Designing a minibinder against a bacterial isoleucine patch protein

The target was a bacterial carbonic anhydrase or acetyltransferase of the isoleucine patch superfamily.

Target sequence: MSGYVLPFKGMAPKVATDAFIAENAVVIGDVEIGEQGSVWYGCVIRGDVNRIRIGARTNVQDGTVIHVNHDPHGDYRETGGGEPTWIGNDVTIGHMALIHACTIESGGFVGMRATVMDGAVVEGGAMVAAGALVTPNKRVPAGELWGGSPAKKMRDLTAEERANMPYQARHYAHLADAYLTEGL

Starting binder sequence: VEEKRYRALVFYLPVDDTARVVLLPADGDDRSVIEFVLPLSEVSRDDLDKIDSRPMTLSEILEVIFS

Here is the predicted structure of the unmutated complex.
Amino acid sequence: MSGYVLPFKGMAPKVATDAFIAENAVVIGDVEIGEQGSVWYGCVIRGDVNRIRIGARTNVQDGTVIHVNHDPHGDYRETGGGEPTWIGNDVTIGHMALIHACTIESGGFVGMRATVMDGAVVEGGAMVAAGALVTPNKRVPAGELWGGSPAKKMRDLTAEERANMPYQARHYAHLADAYLTEGL
Amino acid sequence: VEEKRYRALVFYLPVDDTARVVLLPADGDDRSVIEFVLPLSEVSRDDLDKIDSRPMTLSEILEVIFS
Repeated sequence: MSGYVLPFKGMAPKVATDAFIAENAVVIGDVEIGEQGSVWYGCVIRGDVNRIRIGARTNVQDGTVIHVNHDPHGDYRETGGGEPTWIGNDVTIGHMALIHACTIESGGFVGMRATVMDGAVVEGGAMVAAGALVTPNKRVPAGELWGGSPAKKMRDLTAEERANMPYQARHYAHLADAYLTEGL
Repeated sequence: VEEKRYRALVFYLPVDDTARVVLLPADGDDRSVIEFVLPLSEVSRDDLDKIDSRPMTLSEILEVIFS
């Protein structure tokens, strides 16, 4: 395991042994990263004021920032309040995304430079287009492509696009394994 | 009228020999989250994979993992 994997207030990230963490990625605090997952170069994943859970075979591409929101009423570890970030299995999060206090369900896809804000939900099999701004509390339904700032439905995904999203997650899981094999 | 359905996120924590199960409301504006941790000695990965396959009611989920 490489990268800056750092504890905060006695909480150390739990990273699967077969996950790839790039050497200059920063992972802090109450973070879990699942099997065959990957966190690419320059990412910041900061679970300090709430928890972050990232599933299996999920790729978090270069320069992405993942953060959370605090509970104004107390320590989230005691209250369960505030807004964590949930990212499921087989998710692709493109380069330089901003993922903040939201949910990306298993099989969801977030394009490069997209922002997904507090309380938003990207359903499994949904796609957020590159550069899109998914505003707070919005739900991007499965099978839909959302884009723009603010993001709105652009169209339904084609069958080919829906099939390609699982392939992208598998591709990155394989690529991450290749990086680990190279000793990177 | 259907009971509330959830989409499950299953996180395997091999260091602790556990799984974390997070149930997210599948429909509506409800943002309530149910989460619990199970020892992998007491539940199979196959059963956990089933609850991840489609939205289910809490009763269906519990039946899959505790039956």

All structures and effects on binding described here came from computational predictions, not measurements.

Round 1 put glutamate in place of the binder's Arg20, which was predicted to boost binding. On the second strand, arginine had paired with the target's Glu32 but also lain against the like-charged Arg53. Glutamate reversed this arrangement, suggesting that complementing Arg53 mattered more. Elsewhere, binder Leu9 and Leu24 gained packing on target Trp86 and Thr103, respectively. This variant became the working design.

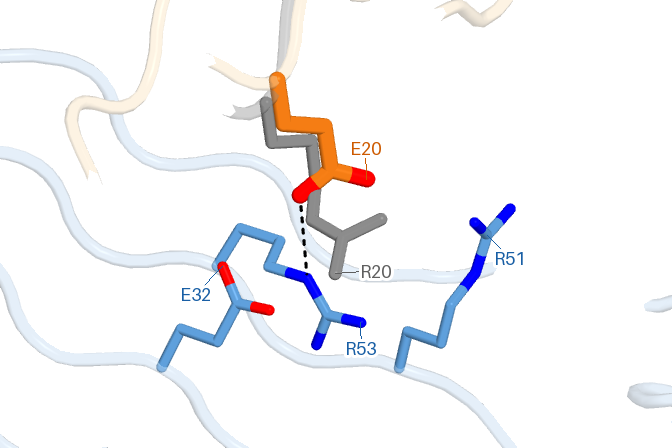
Glutamate (orange) in place of Arg20 (gray), with target Glu32, Arg51 and Arg53 (blue). Here and below, any dashes link polar atoms that lie close in one sampled model; the text counts only contacts that most of the models share.

Round 2 tried lysine in place of the binder's loop residue Arg31. Affinity was expected to fall, and arginine stayed. Both side chains formed a salt bridge with target Glu83 and a hydrogen bond to Asn137, so the contacts did not explain the difference.

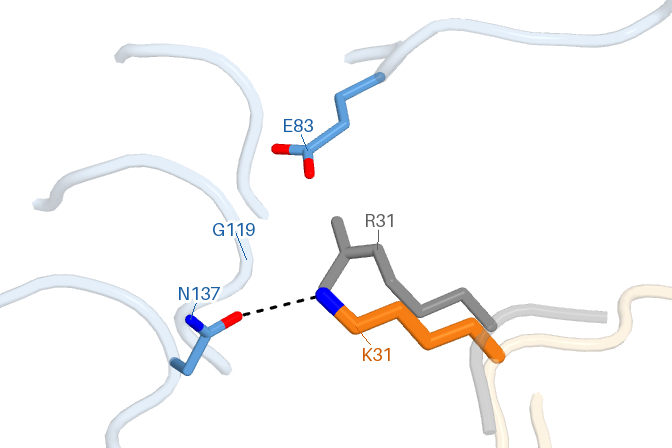
Lysine in place of Arg31, with target Glu83, Gly119 and Asn137.

In round 3, alanine in place of Leu9 was predicted to diminish binding greatly, and was discarded. From the binder's first strand, leucine had rested against target Trp86 and Glu105. With alanine, no reliable complex emerged, probably because a methyl group could not fill that space.

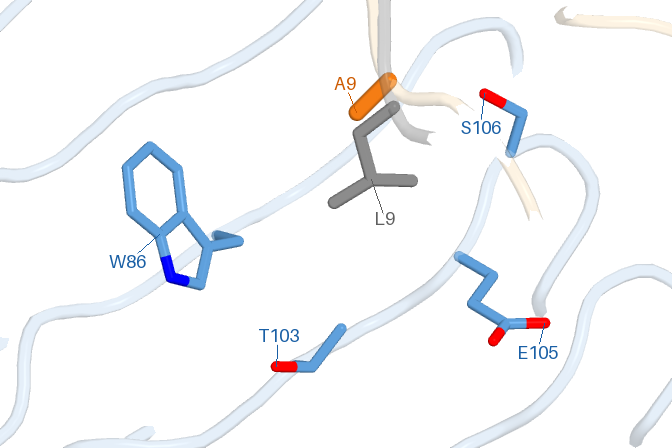
Alanine in place of Leu9, with target Trp86, Thr103, Glu105 and Ser106.

Glutamine in place of the binder's Glu35, in round 4, was expected to reduce affinity sharply. This third-strand residue lost its salt bridge with target Arg51, and binder Val10 and Asp52 lost hydrogen bonds to the target. Since glutamine is similar in size but neutral, the charge appeared to matter. Glutamate was retained.

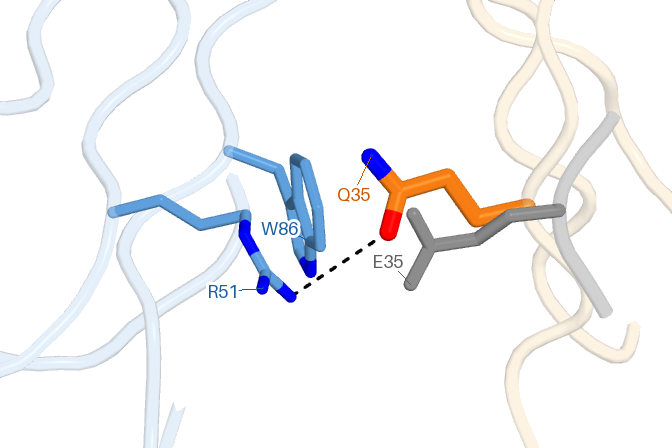
Glutamine in place of binder Glu35, with target Arg51 and Trp86.

Round 5 placed methionine at the binder's Val22 and was predicted to diminish binding severely. Valine had packed against target Trp86 from the second strand, whereas the variant could not be placed reliably and was dropped. Methionine is also hydrophobic, so a compact shape seemed important here.

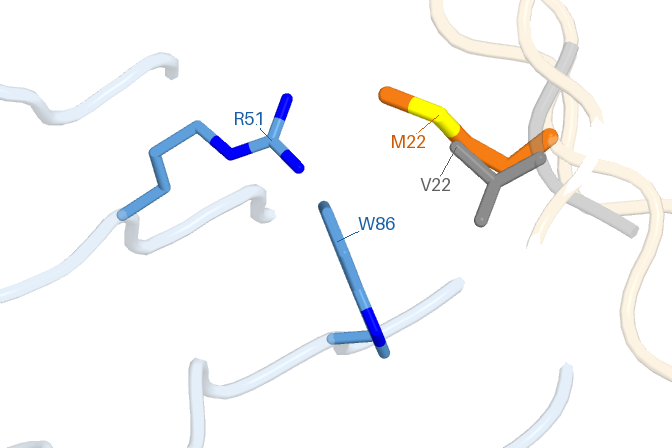
Methionine in place of Val22, with target Arg51 and Trp86.

Round 6 combined methionine in place of Val1, tyrosine in place of Phe11 and glutamine in place of Val15 in the binder. These were expected to enhance affinity greatly, and all entered the working design. On the first strand, tyrosine kept phenylalanine's packing against target Arg53, Ile54, Gly55, Trp86 and Ile87, and added a hydrogen bond to the Ile87 backbone. The other positions, both in loops, made no lasting contact. The new bond was a plausible explanation, although tyrosine was not tested alone.

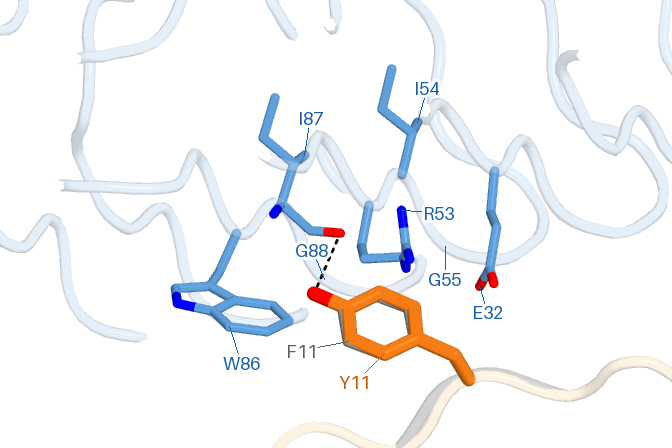
Tyrosine in place of Phe11, with target residues including Arg53, Trp86 and Ile87.

Round 7 gave the binder glutamine in place of Leu13, aspartate in place of Glu20 and lysine in place of Glu35. A steep drop in binding was predicted, and the set was rejected. Gln13 hydrogen-bonded to target Glu32, where leucine had packed. The shorter Asp20 lost the bridge to target Arg53 while remaining near Glu32, and Lys35 faced target Arg51 with a like charge. Either unfavorable pairing could have contributed.

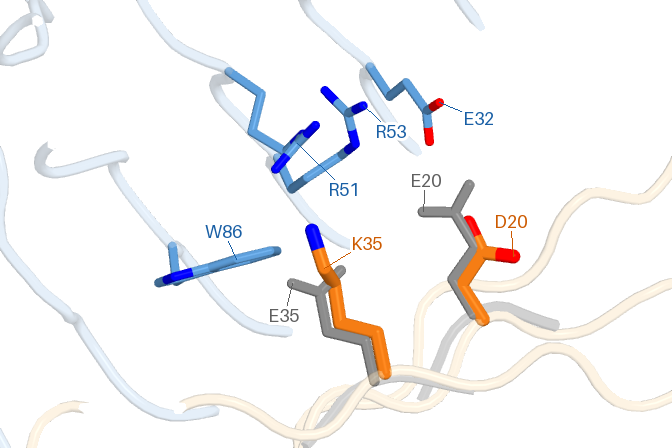
Aspartate in place of Glu20 and lysine in place of binder Glu35, with target Glu32, Arg51, Arg53 and Trp86.

In round 8, the binder received arginine in place of Leu13, glutamate in place of Asp16 and proline in place of Glu20. The combination was expected to reduce affinity and was not kept. Arg13 paired with target Glu32 but approached the positive Lys14 and Arg53. Glu16 preserved its loop's salt bridge with Lys14, while Pro20 gave up the bridge to Arg53 and may have strained its strand.

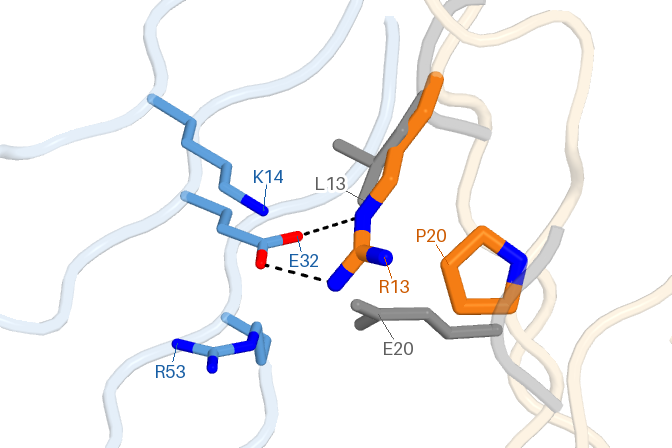
Arginine in place of Leu13 and proline in place of Glu20, with target Lys14, Glu32 and Arg53.

Round 9 introduced glycine in place of Arg7, phenylalanine in place of Tyr11 and serine in place of Arg45. Predicted binding diminished greatly, leaving the working design unchanged. No dependable complex was obtained. The binder's first-strand Arg7 had bridged to target Glu105 and Glu123, and its helical Arg45 to target Glu35. Earlier designs had accommodated Phe11, so losing its hydroxyl was unlikely to be the whole explanation.

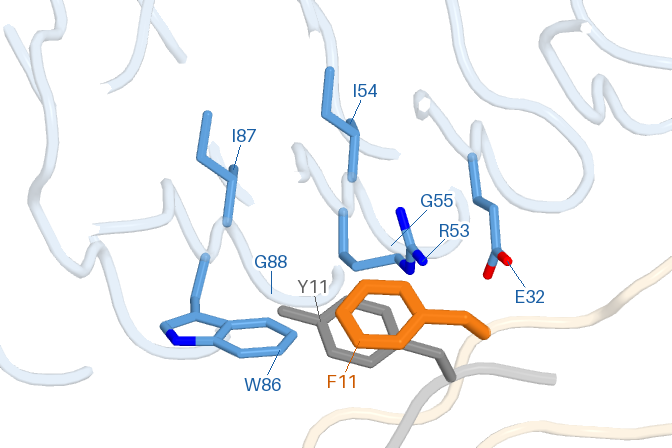
Phenylalanine in place of Tyr11, with target residues including Arg53, Trp86 and Ile87.

Round 10 tested aspartate in place of Tyr11, leucine in place of Arg31 and valine in place of the binder's Glu35. A large reduction in affinity was expected, and none was adopted. The binder's position on the target became uncertain. It had lost the ring lying against target Trp86, the arginine bonding to Asn137 and the charge pairing with Arg51, and their effects could not be separated.

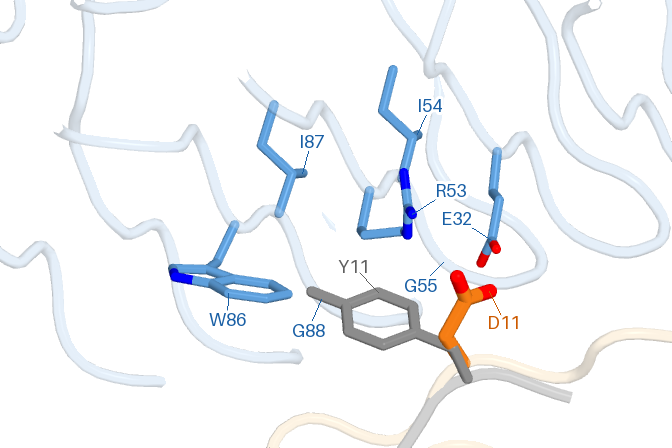
Aspartate in place of Tyr11, laid onto the working design's pose, with target residues including Arg53, Trp86 and Ile87.

Valine in place of the binder's Leu38, in round 11, was predicted to diminish binding sharply. Neither residue made lasting contact with the target, yet binder Leu9, Val10 and Ser53 lost interactions. Leucine may have supported the fold from the third strand, and it was retained.

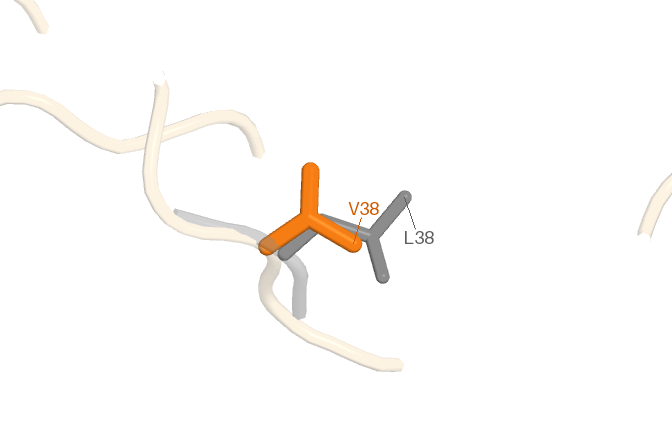
Valine in place of Leu38, with no target residue close enough to draw.

Round 12 brought proline in place of Gly28, threonine in place of Val37 and lysine in place of Arg54 into the binder. Together they were expected to enhance affinity and were carried into the working design. None steadily touched the target before or after, so contacts offered no explanation. Proline might have stiffened its loop, but the other mutations could equally have contributed.

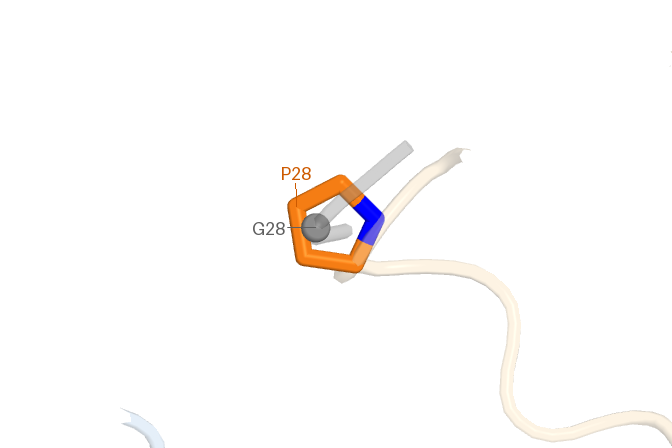
Proline in place of Gly28, with no target residue close enough to draw.

In round 13, the binder took alanine in place of Gln15, arginine in place of Glu20 and arginine in place of Asp52. These were predicted to diminish binding greatly and were discarded. No trustworthy complex formed in the model. Gln15 had only grazed the target, but Glu20 had paired with target Arg53, and the loop residue Asp52 had hydrogen-bonded to Asn89 and Ser106. Losing those polar interactions seemed the likelier cause.

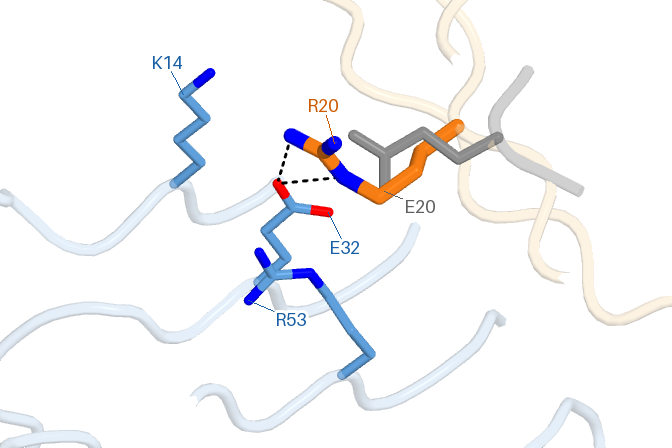
Arginine in place of Glu20, with target Lys14, Glu32 and Arg53.

Round 14 used glycine in place of Val10, phenylalanine in place of Tyr12 and asparagine in place of Asp16. Affinity was expected to fall substantially, so the binder kept its previous residues. Position 10 lost its backbone hydrogen bond to target Asn89, perhaps because glycine loosened the strand. Neutral Asn16 lost the salt bridge with target Lys14, while position 12 made only slight contact either way.

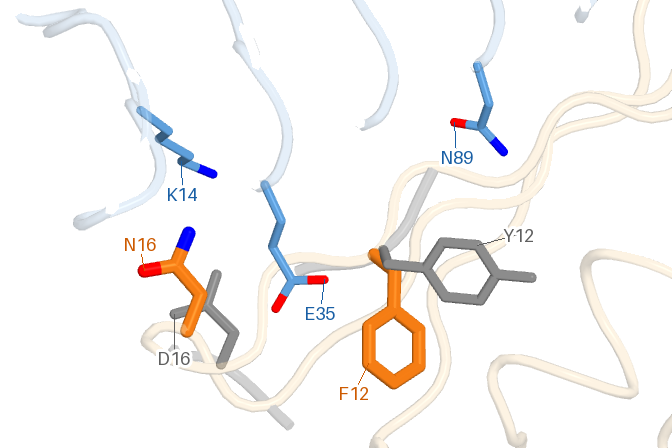
Asparagine in place of Asp16 and phenylalanine in place of Tyr12, with target Lys14, Glu35 and Asn89.

Round 15 tried histidine in place of the binder's Val22, which was predicted to diminish binding, though less than methionine had. Histidine still lay against target Trp86, so the contacts gave no clear reason. Valine's smaller, strand-favoring side chain may simply have fitted better, and it stayed.

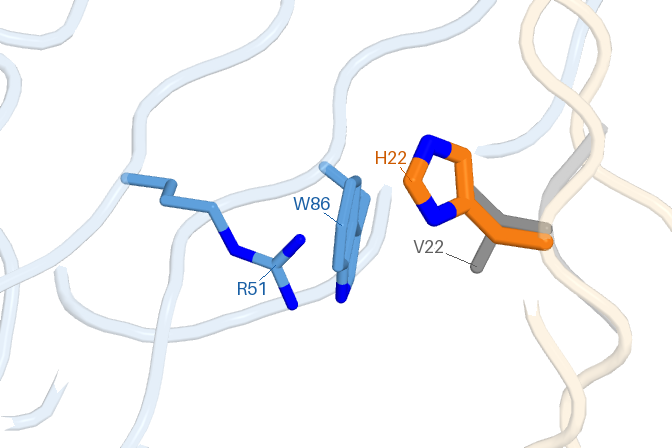
Histidine in place of Val22, with target Arg51 and Trp86.

Round 16 joined tyrosine in place of Val22, glutamate in place of Arg45 and arginine in place of Ser53. The set was expected to reduce affinity greatly and was rejected. Although Tyr22 kept contact with target Trp86 and added a hydrogen bond to Arg53, binder Tyr11 lost its packing on Trp86, possibly through crowding. Position 45 lost its bridge to target Glu35, and the binder's loop position 53 lost its hydrogen bonds to Ser106.

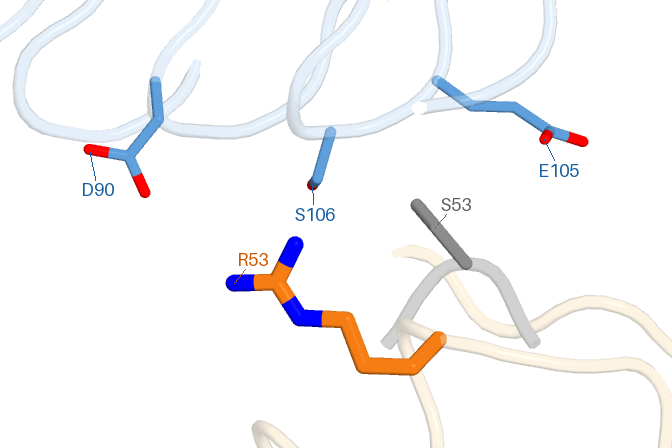
Arginine in place of Ser53, with target Asp90, Glu105 and Ser106.

The best design overall came from round 12 and carried the mutations of rounds 1, 6 and 12. It had a confidently modelled interface and was predicted to bind far better than the starting design.

Final binder sequence: MEEKRYRALVYYLPQDDTAEVVLLPADPDDRSVIEFTLPLSEVSRDDLDKIDSKPMTLSEILEVIFS

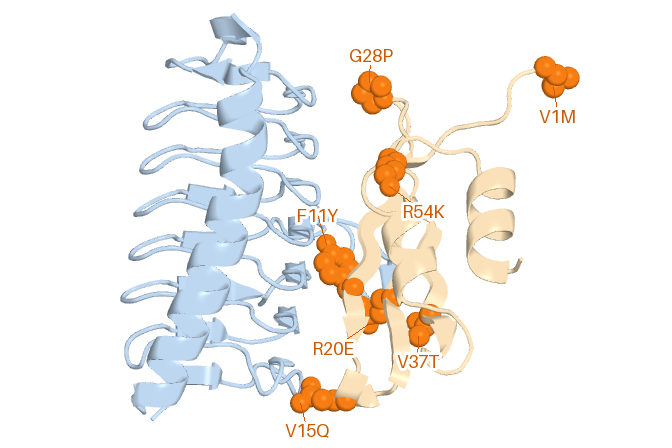
The final complex, with the target pale blue, the binder pale orange and the side chains changed from the start as orange spheres.

The predictions favored a binder that covered the target's Trp86 and neighboring strands with a well-fitted hydrophobic surface. This meant leucine at binder positions 9 and 24, a compact valine at 22, and a tyrosine at 11 able to hydrogen-bond to the backbone of target Ile87.

Around that patch, they favored complementary charges: binder Glu20 and Glu35 against target Arg53 and Arg51, Asp16 against Lys14, Arg7 against Glu105 and Glu123, and Arg45 against the target's Glu35. Hydrogen bonds from the binder's Val10 backbone, Arg31, Asp52 and Ser53 secured target Asn89, Ser106 and Asn137. The support for positions 7, 10, 16, 45, 52 and 53 came only from contacts and combined mutations, and Leu24 was never varied.

The predictions argued against shrinking binder Leu9, enlarging Val22, removing the negative charge at 20 or 35, or exchanging Arg31 for lysine. They also favored keeping Leu38, even though it made no steady contact with the target.